Antibody Fv variants against a PspA-associated domain-containing protein

A glutamate projects from a helix of the target, a PspA-associated domain-containing protein, into a cluster of antibody side chains. Other acidic residues lie to one side of it, and a stretch of helix rich in glycine and alanine lies to the other. Everything said here about binding, structures and outcomes alike, is computed rather than measured.

Target: MIVRIMGEGQWTVAESNLDVLNALDSQVVSAVEDHDEEALGGALAALLGKVREVGTSLPDDAQEASDLVLPPSDASLDEVREKLSDSGLIAG

Starting Fv: VH: QVQLVQSGAEVKKPGSSVKVSCKASGGLSDHLYIHWVRQAPGQGLEWIGRISPKDGETNYNQKFKGRATITADKSTSTAYMELSSLRSEDTAVYYCARVDTQMAPQFDYWGQGTLVTVSS VL: QIQLTQSPSSLSASVGDRVTITCSASSSVQLLYWYQQKPGKAPKAWIYYVDNLASGVPSRFSGSGSGTDYTLTISSLQPEDFATYYCQQSLRLPRTFGGGTKVEIK

The predicted pose of the binder on its target:
Amino acid sequence: MIVRIMGEGQWTVAESNLDVLNALDSQVVSAVEDHDEEALGGALAALLGKVREVGTSLPDDAQEASDLVLPPSDASLDEVREKLSDSGLIAG
Amino acid sequence: QVQLVQSGAEVKKPGSSVKVSCKASGGLSDHLYIHWVRQAPGQGLEWIGRISPKDGETNYNQKFKGRATITADKSTSTAYMELSSLRSEDTAVYYCARVDTQMAPQFDYWGQGTLVTVSS
Amino acid sequence: QIQLTQSPSSLSASVGDRVTITCSASSSVQLLYWYQQKPGKAPKAWIYYVDNLASGVPSRFSGSGSGTDYTLTISSLQPEDFATYYCQQSLRLPRTFGGGTKVEIK
Repeated sequence: MIVRIMGEGQWTVAESNLDVLNALDSQVVSAVEDHDEEALGGALAALLGKVREVGTSLPDDAQEASDLVLPPSDASLDEVREKLSDSGLIAG
Repeated sequence: QVQLVQSGAEVKKPGSSVKVSCKASGGLSDHLYIHWVRQAPGQGLEWIGRISPKDGETNYNQKFKGRATITADKSTSTAYMELSSLRSEDTAVYYCARVDTQMAPQFDYWGQGTLVTVSS
Repeated sequence: QIQLTQSPSSLSASVGDRVTITCSASSSVQLLYWYQQKPGKAPKAWIYYVDNLASGVPSRFSGSGSGTDYTLTISSLQPEDFATYYCQQSLRLPRTFGGGTKVEIK
């Protein structure tokens, strides 16, 4: 799976890591549901940090299309809410 | 170097109020939340509420029924928690703690605690 | 409000023992935090997001769990590890803590 972090780059992430990423994504959903900017900032940082940790960075000039595009860590609650589906940011 | 320094111990009578201060030596930037947590003698930790220095928005544990008021002054890098209508059950150590939304959303630094004793 | 139930409430152990502490949530929390508190001191951040050690935390500490059930494990207990450990959730308001698990020297 190819994951892009807006304004940062792309990673390849093995399918074996989807469960941990979905758990972190659920925290993002909860923060948005509660209109909790504090929890949202931390939840995004955790999700993006895990992508960087378990993913393999792609070169900036890679021509692979992203399977998933994630907001940056400083995205507002409104910006994240606009990107949410019913299944969160990472549609299972 | 981050340090949260709280005001000194207080002895109060039932029905009075107490205001505890918490000075953040690293400042109160827009991404830092200040939380207040108390611990009665021999008991666990209890969340009171928080304030965002960004816009002054507060959230409270409903258990305190509007008795708690949390404020912050960015110019002095100091947060305050006032608890009114004190009862003997409010005897506790009161802590301030911070969350940096640019980091993990844990209480990463805690003040040294302020003992508030409510006795007749 | 999400209730967190820690077990056991206290335990006695010897230096070198393996210690496991559990935290059970009343509804699904996805991630959980742990704090260490020594007598007369403020709590310290210990484990965040279930299994990430805070800065300066020894590698003998580990965390695990998902959904509603979480653990903190000390692989080989040291003298400086005798403390009370609290779990905490920050997904919902109000923020809530577990009741604590006191680890005492045997």

Antibody residues carry H: or L: for the heavy or light chain and are numbered sequentially along each; target residues have no prefix. The glutamate is Glu38. At the start, H:Tyr33, H:Val99 and H:Thr101 lie against it, H:His35 hydrogen-bonds to it, and H:Arg50 and L:Arg95 each form salt bridges with both it and Asp36. Each variant is made from, and compared with, the best design so far, called the parent.

1. L:Leu31 to Trp is predicted to be strongly deleterious. In the parent this CDR-L1 leucine rests against Leu24, whereas the variant has no reliable docking arrangement. The indole is probably too bulky for the space available.

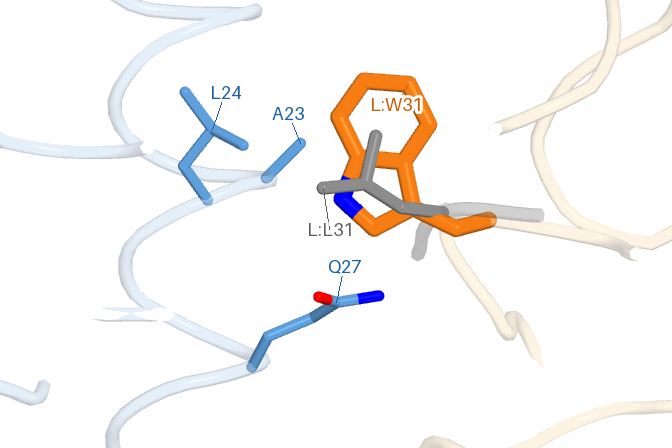
L:Leu31 to Trp near Ala23, Leu24 and Gln27, with the old side chain gray, the new one orange and target residues blue. Here and below, any dashes link polar atoms that lie close in one sampled model; a bond that most other predictions lack is treated as absent in the text.

2. H:Thr101 to Arg with L:Tyr49 to Arg is predicted to destabilize the complex greatly. The threonine contacts Glu38, and the CDR-L2 tyrosine covers Ala46 and hydrogen-bonds to the Gly42 backbone. With two arginines, the Fv cannot be placed with confidence. Either could be responsible, but an acidic target apparently does not welcome positive charge just anywhere.

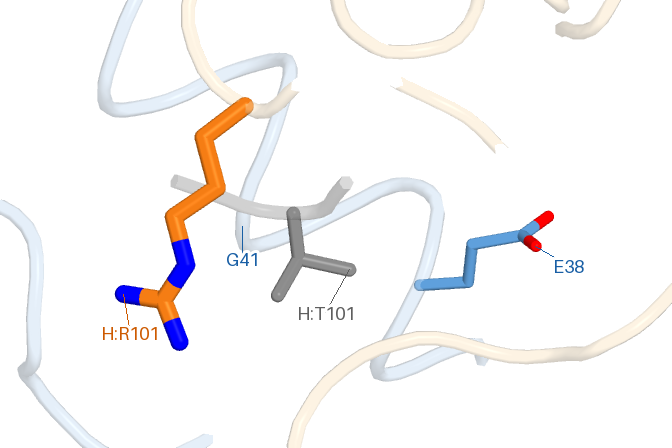
H:Thr101 to Arg, overlaid on the parent's pose, with Glu38 and Gly41.

3. L:Arg95 to Asn is predicted to be highly deleterious. The CDR-L3 arginine bridges Asp36 and Glu38, and without it no dependable binding mode emerges. Short, neutral asparagine presumably lacks both the reach and the charge to serve two carboxylates.

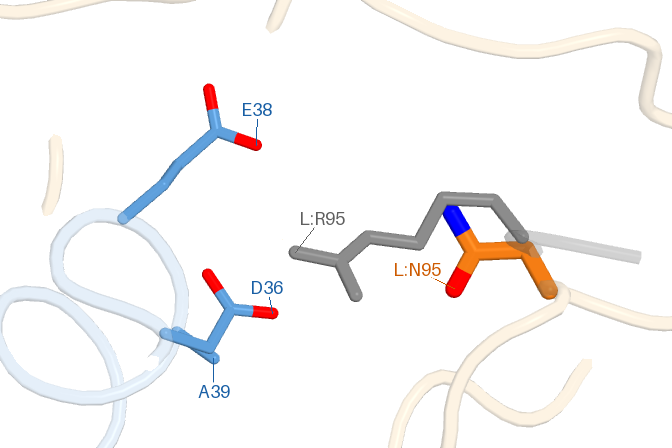
L:Arg95 to Asn, with Asp36, Glu38 and Ala39.

4. For L:Tyr49 to Ala with L:Arg92 to Trp, the prediction is severe destabilization. Alanine removes the ring and hydroxyl that meet Ala46 and Gly42, while tryptophan removes the charge that pairs with Glu33 and Asp34. The resulting pose is uncertain, and the two effects cannot be separated.

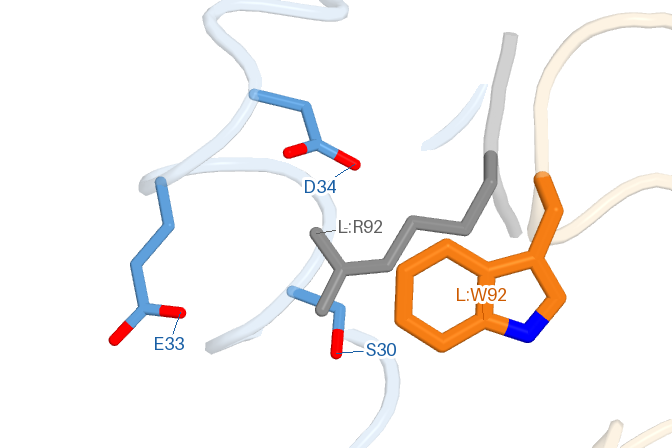
L:Arg92 to Trp, with Ser30, Glu33 and Asp34.

5. L:Ala54 to Glu with L:Arg92 to Lys is predicted to be beneficial, and both mutations pass into the new parent. Where arginine pairs with Glu33 and Asp34, lysine keeps the Asp34 salt bridge and hydrogen-bonds to Ser30. Nearby, L:Gln30 gains packing against Gln27. Neither L:Ala54 nor L:Glu54 makes a steady target contact, so the lysine is the easier explanation, though no variant isolates it.

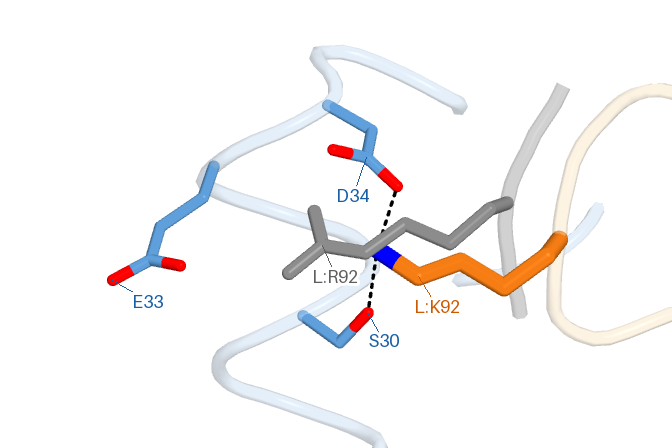
L:Arg92 to Lys, with Ser30, Glu33 and Asp34.

6. Combining H:Thr101 to Lys with L:Lys92 to Leu is predicted to be strongly deleterious. H:Lys101 gives up the threonine's contact with Glu38 and finds no lasting partner. L:Leu92 only grazes Asp34 and can form neither the salt bridge nor the hydrogen bond to Ser30. Either loss, or both, may matter.

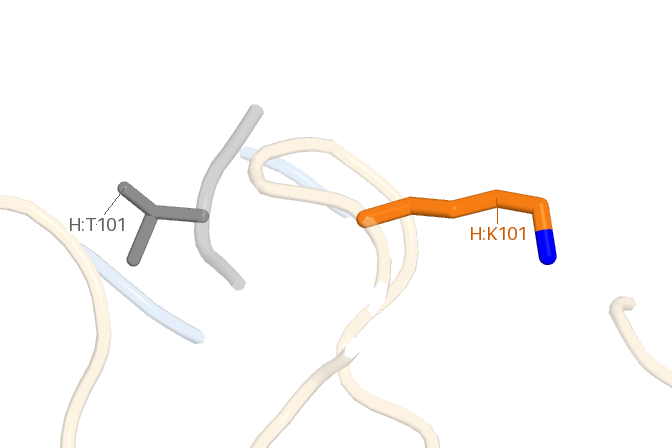
H:Thr101 to Lys, with the parent overlaid on the variant's pose and no target residue close enough to draw.

7. L:Leu31 to Arg with L:Tyr49 to Leu is predicted to destabilize the complex severely. In the current parent, L:Leu31 lies over Ala39, Gly42 and Ala43, and L:Tyr49 still meets Gly42 and Ala46. The variant has no well-defined pose. Plausibly this nonpolar patch suits a guanidinium poorly, though removing the tyrosine's ring and hydroxyl could also contribute.

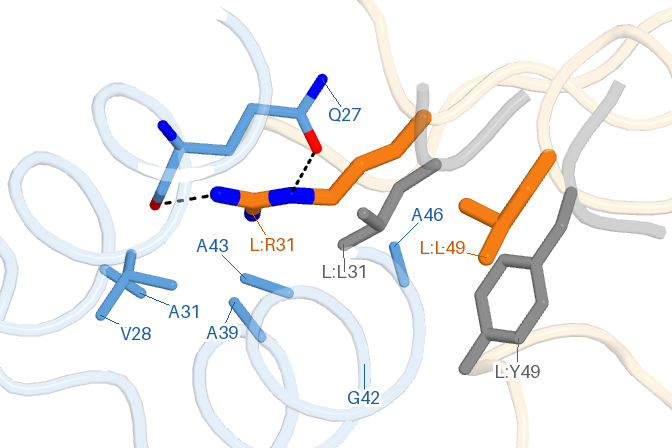
L:Leu31 to Arg and L:Tyr49 to Leu, with Gln27, Ala39, Gly42, Ala43 and Ala46.

8. A large destabilization is predicted for L:Leu31 to Ser. The leucine's packing on Ala39, Gly42 and Ala43 disappears, serine makes no consistent contact, and the Fv shifts on the target. Together with the tryptophan result, this suggests a need for a medium-sized hydrophobic side chain.

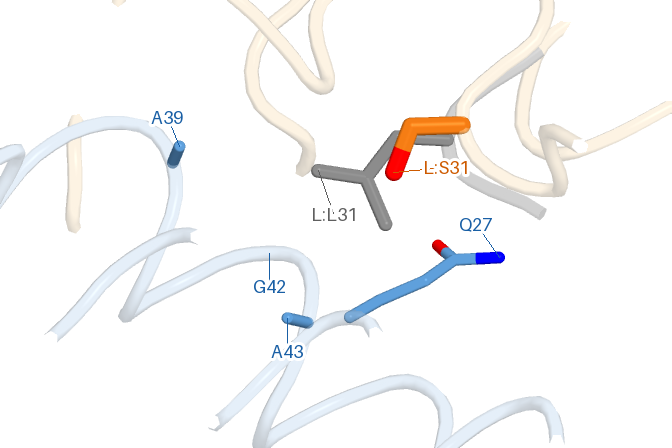
L:Leu31 to Ser, with Gln27, Ala39, Gly42 and Ala43.

9. H:Val99 to Asn with L:Leu31 to Glu is predicted to be highly deleterious. Two nonpolar side chains, one against Glu38 and one on the glycine and alanine patch, become polar, and the docking is no longer trustworthy. Burying a carboxylate near an acidic surface is probably costly, but the asparagine's share is unknown.

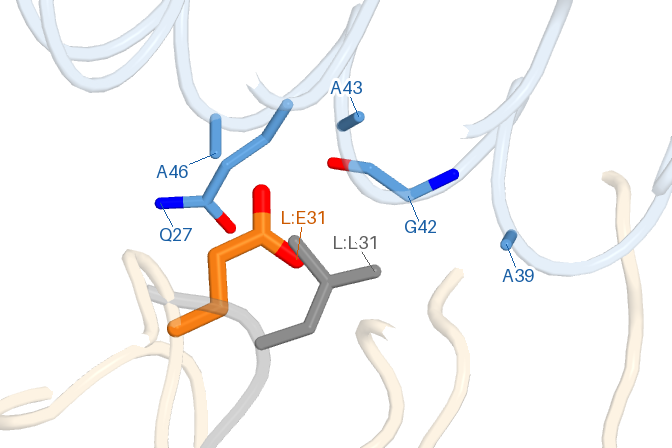
L:Leu31 to Glu, overlaid on the parent's pose, with Gln27, Ala39, Gly42, Ala43 and Ala46.

10. L:Gln30 to Ile with L:Leu91 to Trp is predicted to be deleterious. L:Gln30 touches Leu24 and Gln27, with a backbone hydrogen bond to the latter; isoleucine contacts Ala23 instead. Tryptophan keeps the leucine's contact with Gln27 and adds Ser30. That extra packing may fail to repay the CDR-L1 losses, or the larger ring may itself be unfavorable.

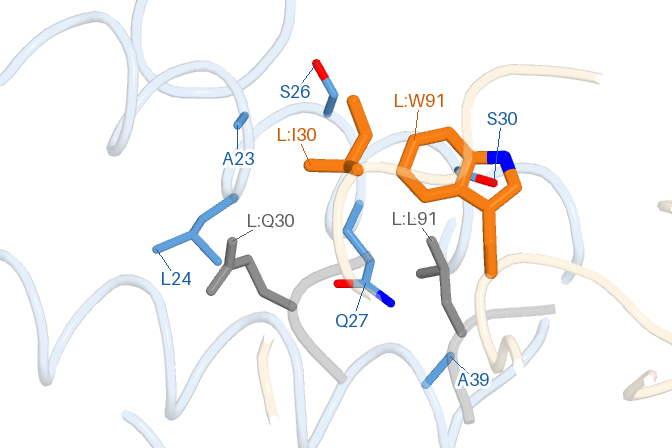
L:Gln30 to Ile and L:Leu91 to Trp, with Ala23, Leu24, Gln27 and Ser30.

11. H:Arg50 to Asn is predicted to destabilize the complex. In CDR-H2, salt bridges to Asp36 and Glu38 give way to a hydrogen bond to Glu38, and L:Tyr49 loses its bond to the Gly42 backbone. A neutral donor seems only a partial substitute for the charge, although the penalty is smaller than for the same mutation at L:Arg95.

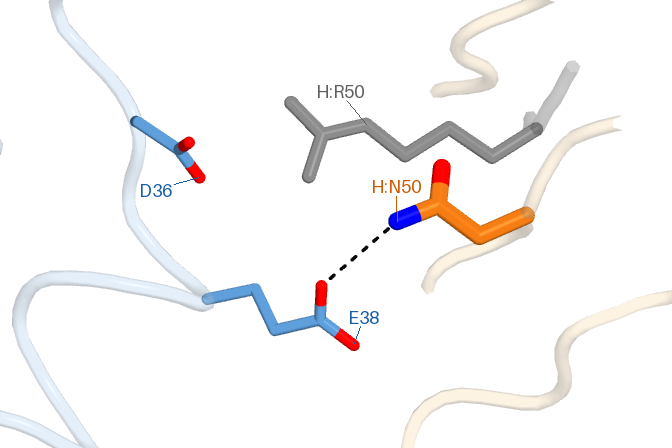
H:Arg50 to Asn, with Asp36 and Glu38.

12. H:Tyr33 to Leu is predicted to be strongly deleterious. The CDR-H1 ring lies against Glu38 in the parent, while the variant yields no convincing pose. Hydrophobicity alone appears insufficient here; a broad aromatic ring may be what walls in the glutamate.

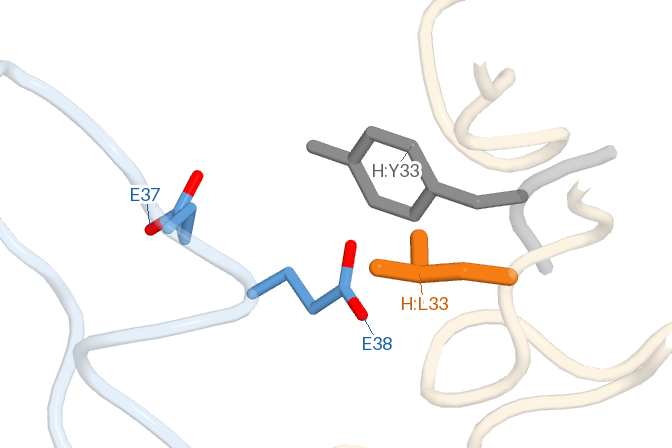
H:Tyr33 to Leu, with Glu37 and Glu38.

13. With L:Leu31 to Asn and L:Leu91 to Phe, the complex is predicted to be much less stable. Asparagine leaves Ala39, Gly42 and Ala43 to hydrogen-bond with Gln27, and phenylalanine keeps the Gln27 contact while adding Ser30. Lost leucine packing would fit the serine result, but an aromatic replacement for L:Leu91 is never tested alone and may share the blame.

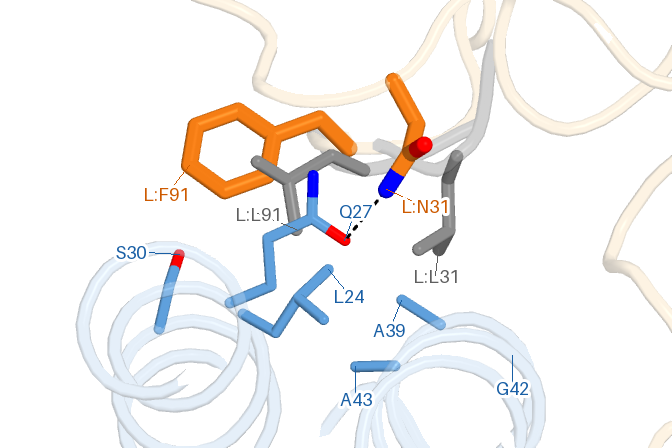
L:Leu31 to Asn and L:Leu91 to Phe, with Gln27, Ser30, Ala39, Gly42 and Ala43.

14. L:Arg95 to Tyr is predicted to destabilize the complex greatly. Tyrosine cannot reproduce the salt bridges to Asp36 and Glu38, and the Fv's placement becomes uncertain. Since small and large neutral replacements both fare badly, positive charge is the likely requirement.

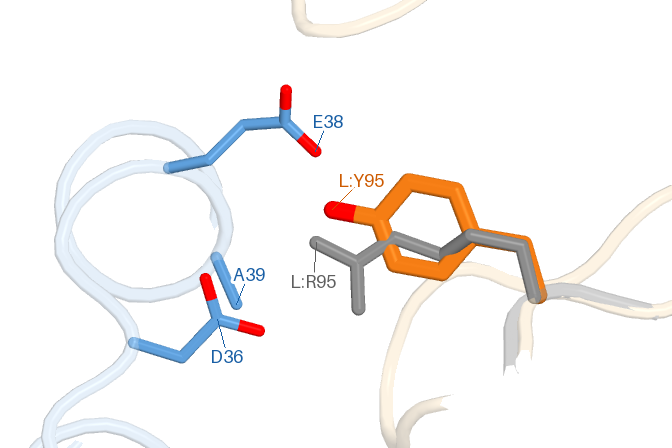
L:Arg95 to Tyr, overlaid on the parent's pose, with Asp36, Glu38 and Ala39.

15. L:Val29 to Asn is predicted to be neutral, and the parent keeps its valine. Both side chains merely brush Gln27, which probably explains why the change in polarity matters so little.

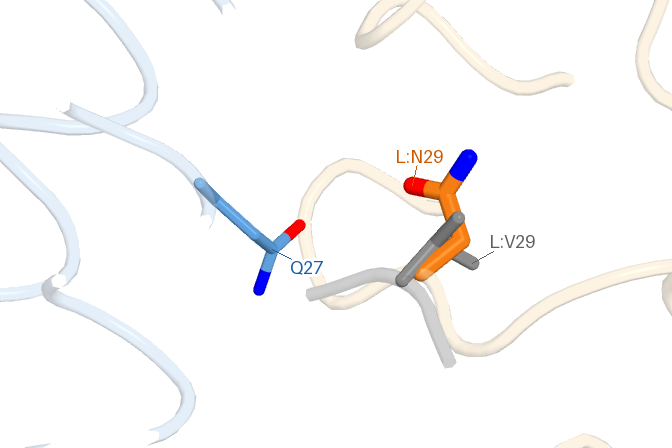
L:Val29 to Asn, with Gln27.

16. H:Pro105 to Phe is predicted to stabilize the complex and is carried forward. The CDR-H3 proline touches only Gly42, whereas phenylalanine spreads across Glu38, Gly41, Gly42 and Ala45. Glycines leave the helix backbone exposed, plausibly offering a flat seat for the ring. Elsewhere, L:Leu31 gains a backbone hydrogen bond to Gln27, L:Tyr49 reaches Ala45, and L:Asp51 pairs with Lys50. These gains apparently outweigh losing the H:Thr101 contact with Glu38 and the L:Tyr49 hydrogen bond to Gly42.

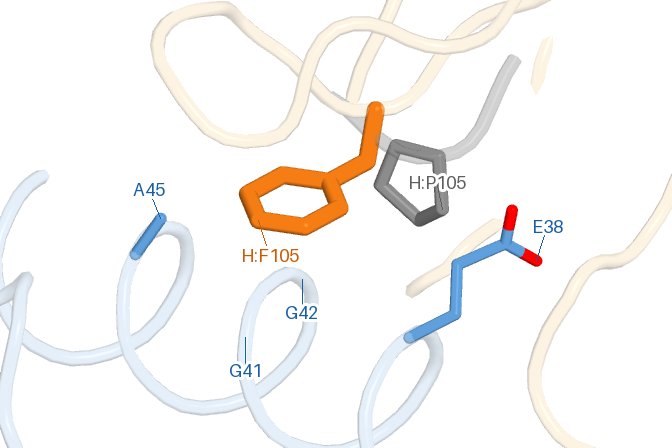
H:Pro105 to Phe, with Glu38, Gly41, Gly42 and Ala45.

The best design is variant 16, which carries L:Ala54 to Glu, L:Arg92 to Lys and H:Pro105 to Phe. Together these are predicted to be strongly beneficial relative to the start, and the interface is modelled with confidence.

Final Fv: VH: QVQLVQSGAEVKKPGSSVKVSCKASGGLSDHLYIHWVRQAPGQGLEWIGRISPKDGETNYNQKFKGRATITADKSTSTAYMELSSLRSEDTAVYYCARVDTQMAFQFDYWGQGTLVTVSS VL: QIQLTQSPSSLSASVGDRVTITCSASSSVQLLYWYQQKPGKAPKAWIYYVDNLESGVPSRFSGSGSGTDYTLTISSLQPEDFATYYCQQSLKLPRTFGGGTKVEIK

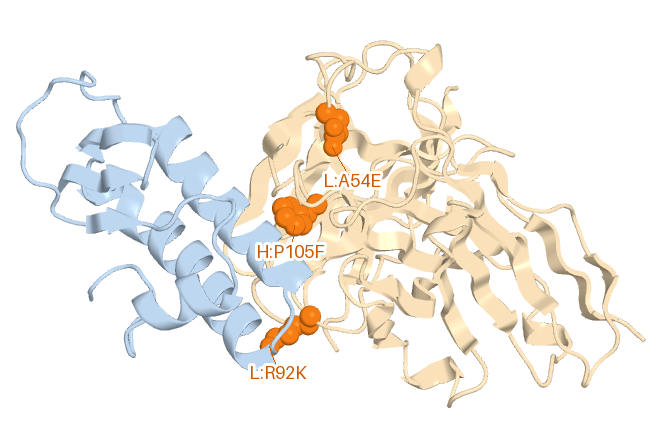
The whole final complex, with the target pale blue, the Fv pale orange and side chains that differ from the start as orange spheres.

Against this target, the predictions favor well-placed positive charge at the acidic patch. H:Arg50 and especially L:Arg95 serve Asp36 and Glu38, while aromatic H:Tyr33, hydrogen-bonding H:His35 and compact H:Val99 complete the glutamate's enclosure. L:Lys92 suits Ser30 and Asp34, though the evidence there comes only from paired mutations.

Over the glycine and alanine face, they favor nonpolar side chains of matching shape: an aromatic ring at H:105 and leucine at L:31. L:Tyr49 extends that cover, and L:Gln30 and L:Leu91 meet Gln27 on the neighboring helix. All three seem worth keeping, although none is varied alone.

They disfavor neutral replacements for the two bridging arginines, leucine in place of H:Tyr33, and bulky, small or polar residues at L:31. Adding positive charge without a clear partner, as at H:101, also looks unpromising, though it is tested only alongside other mutations.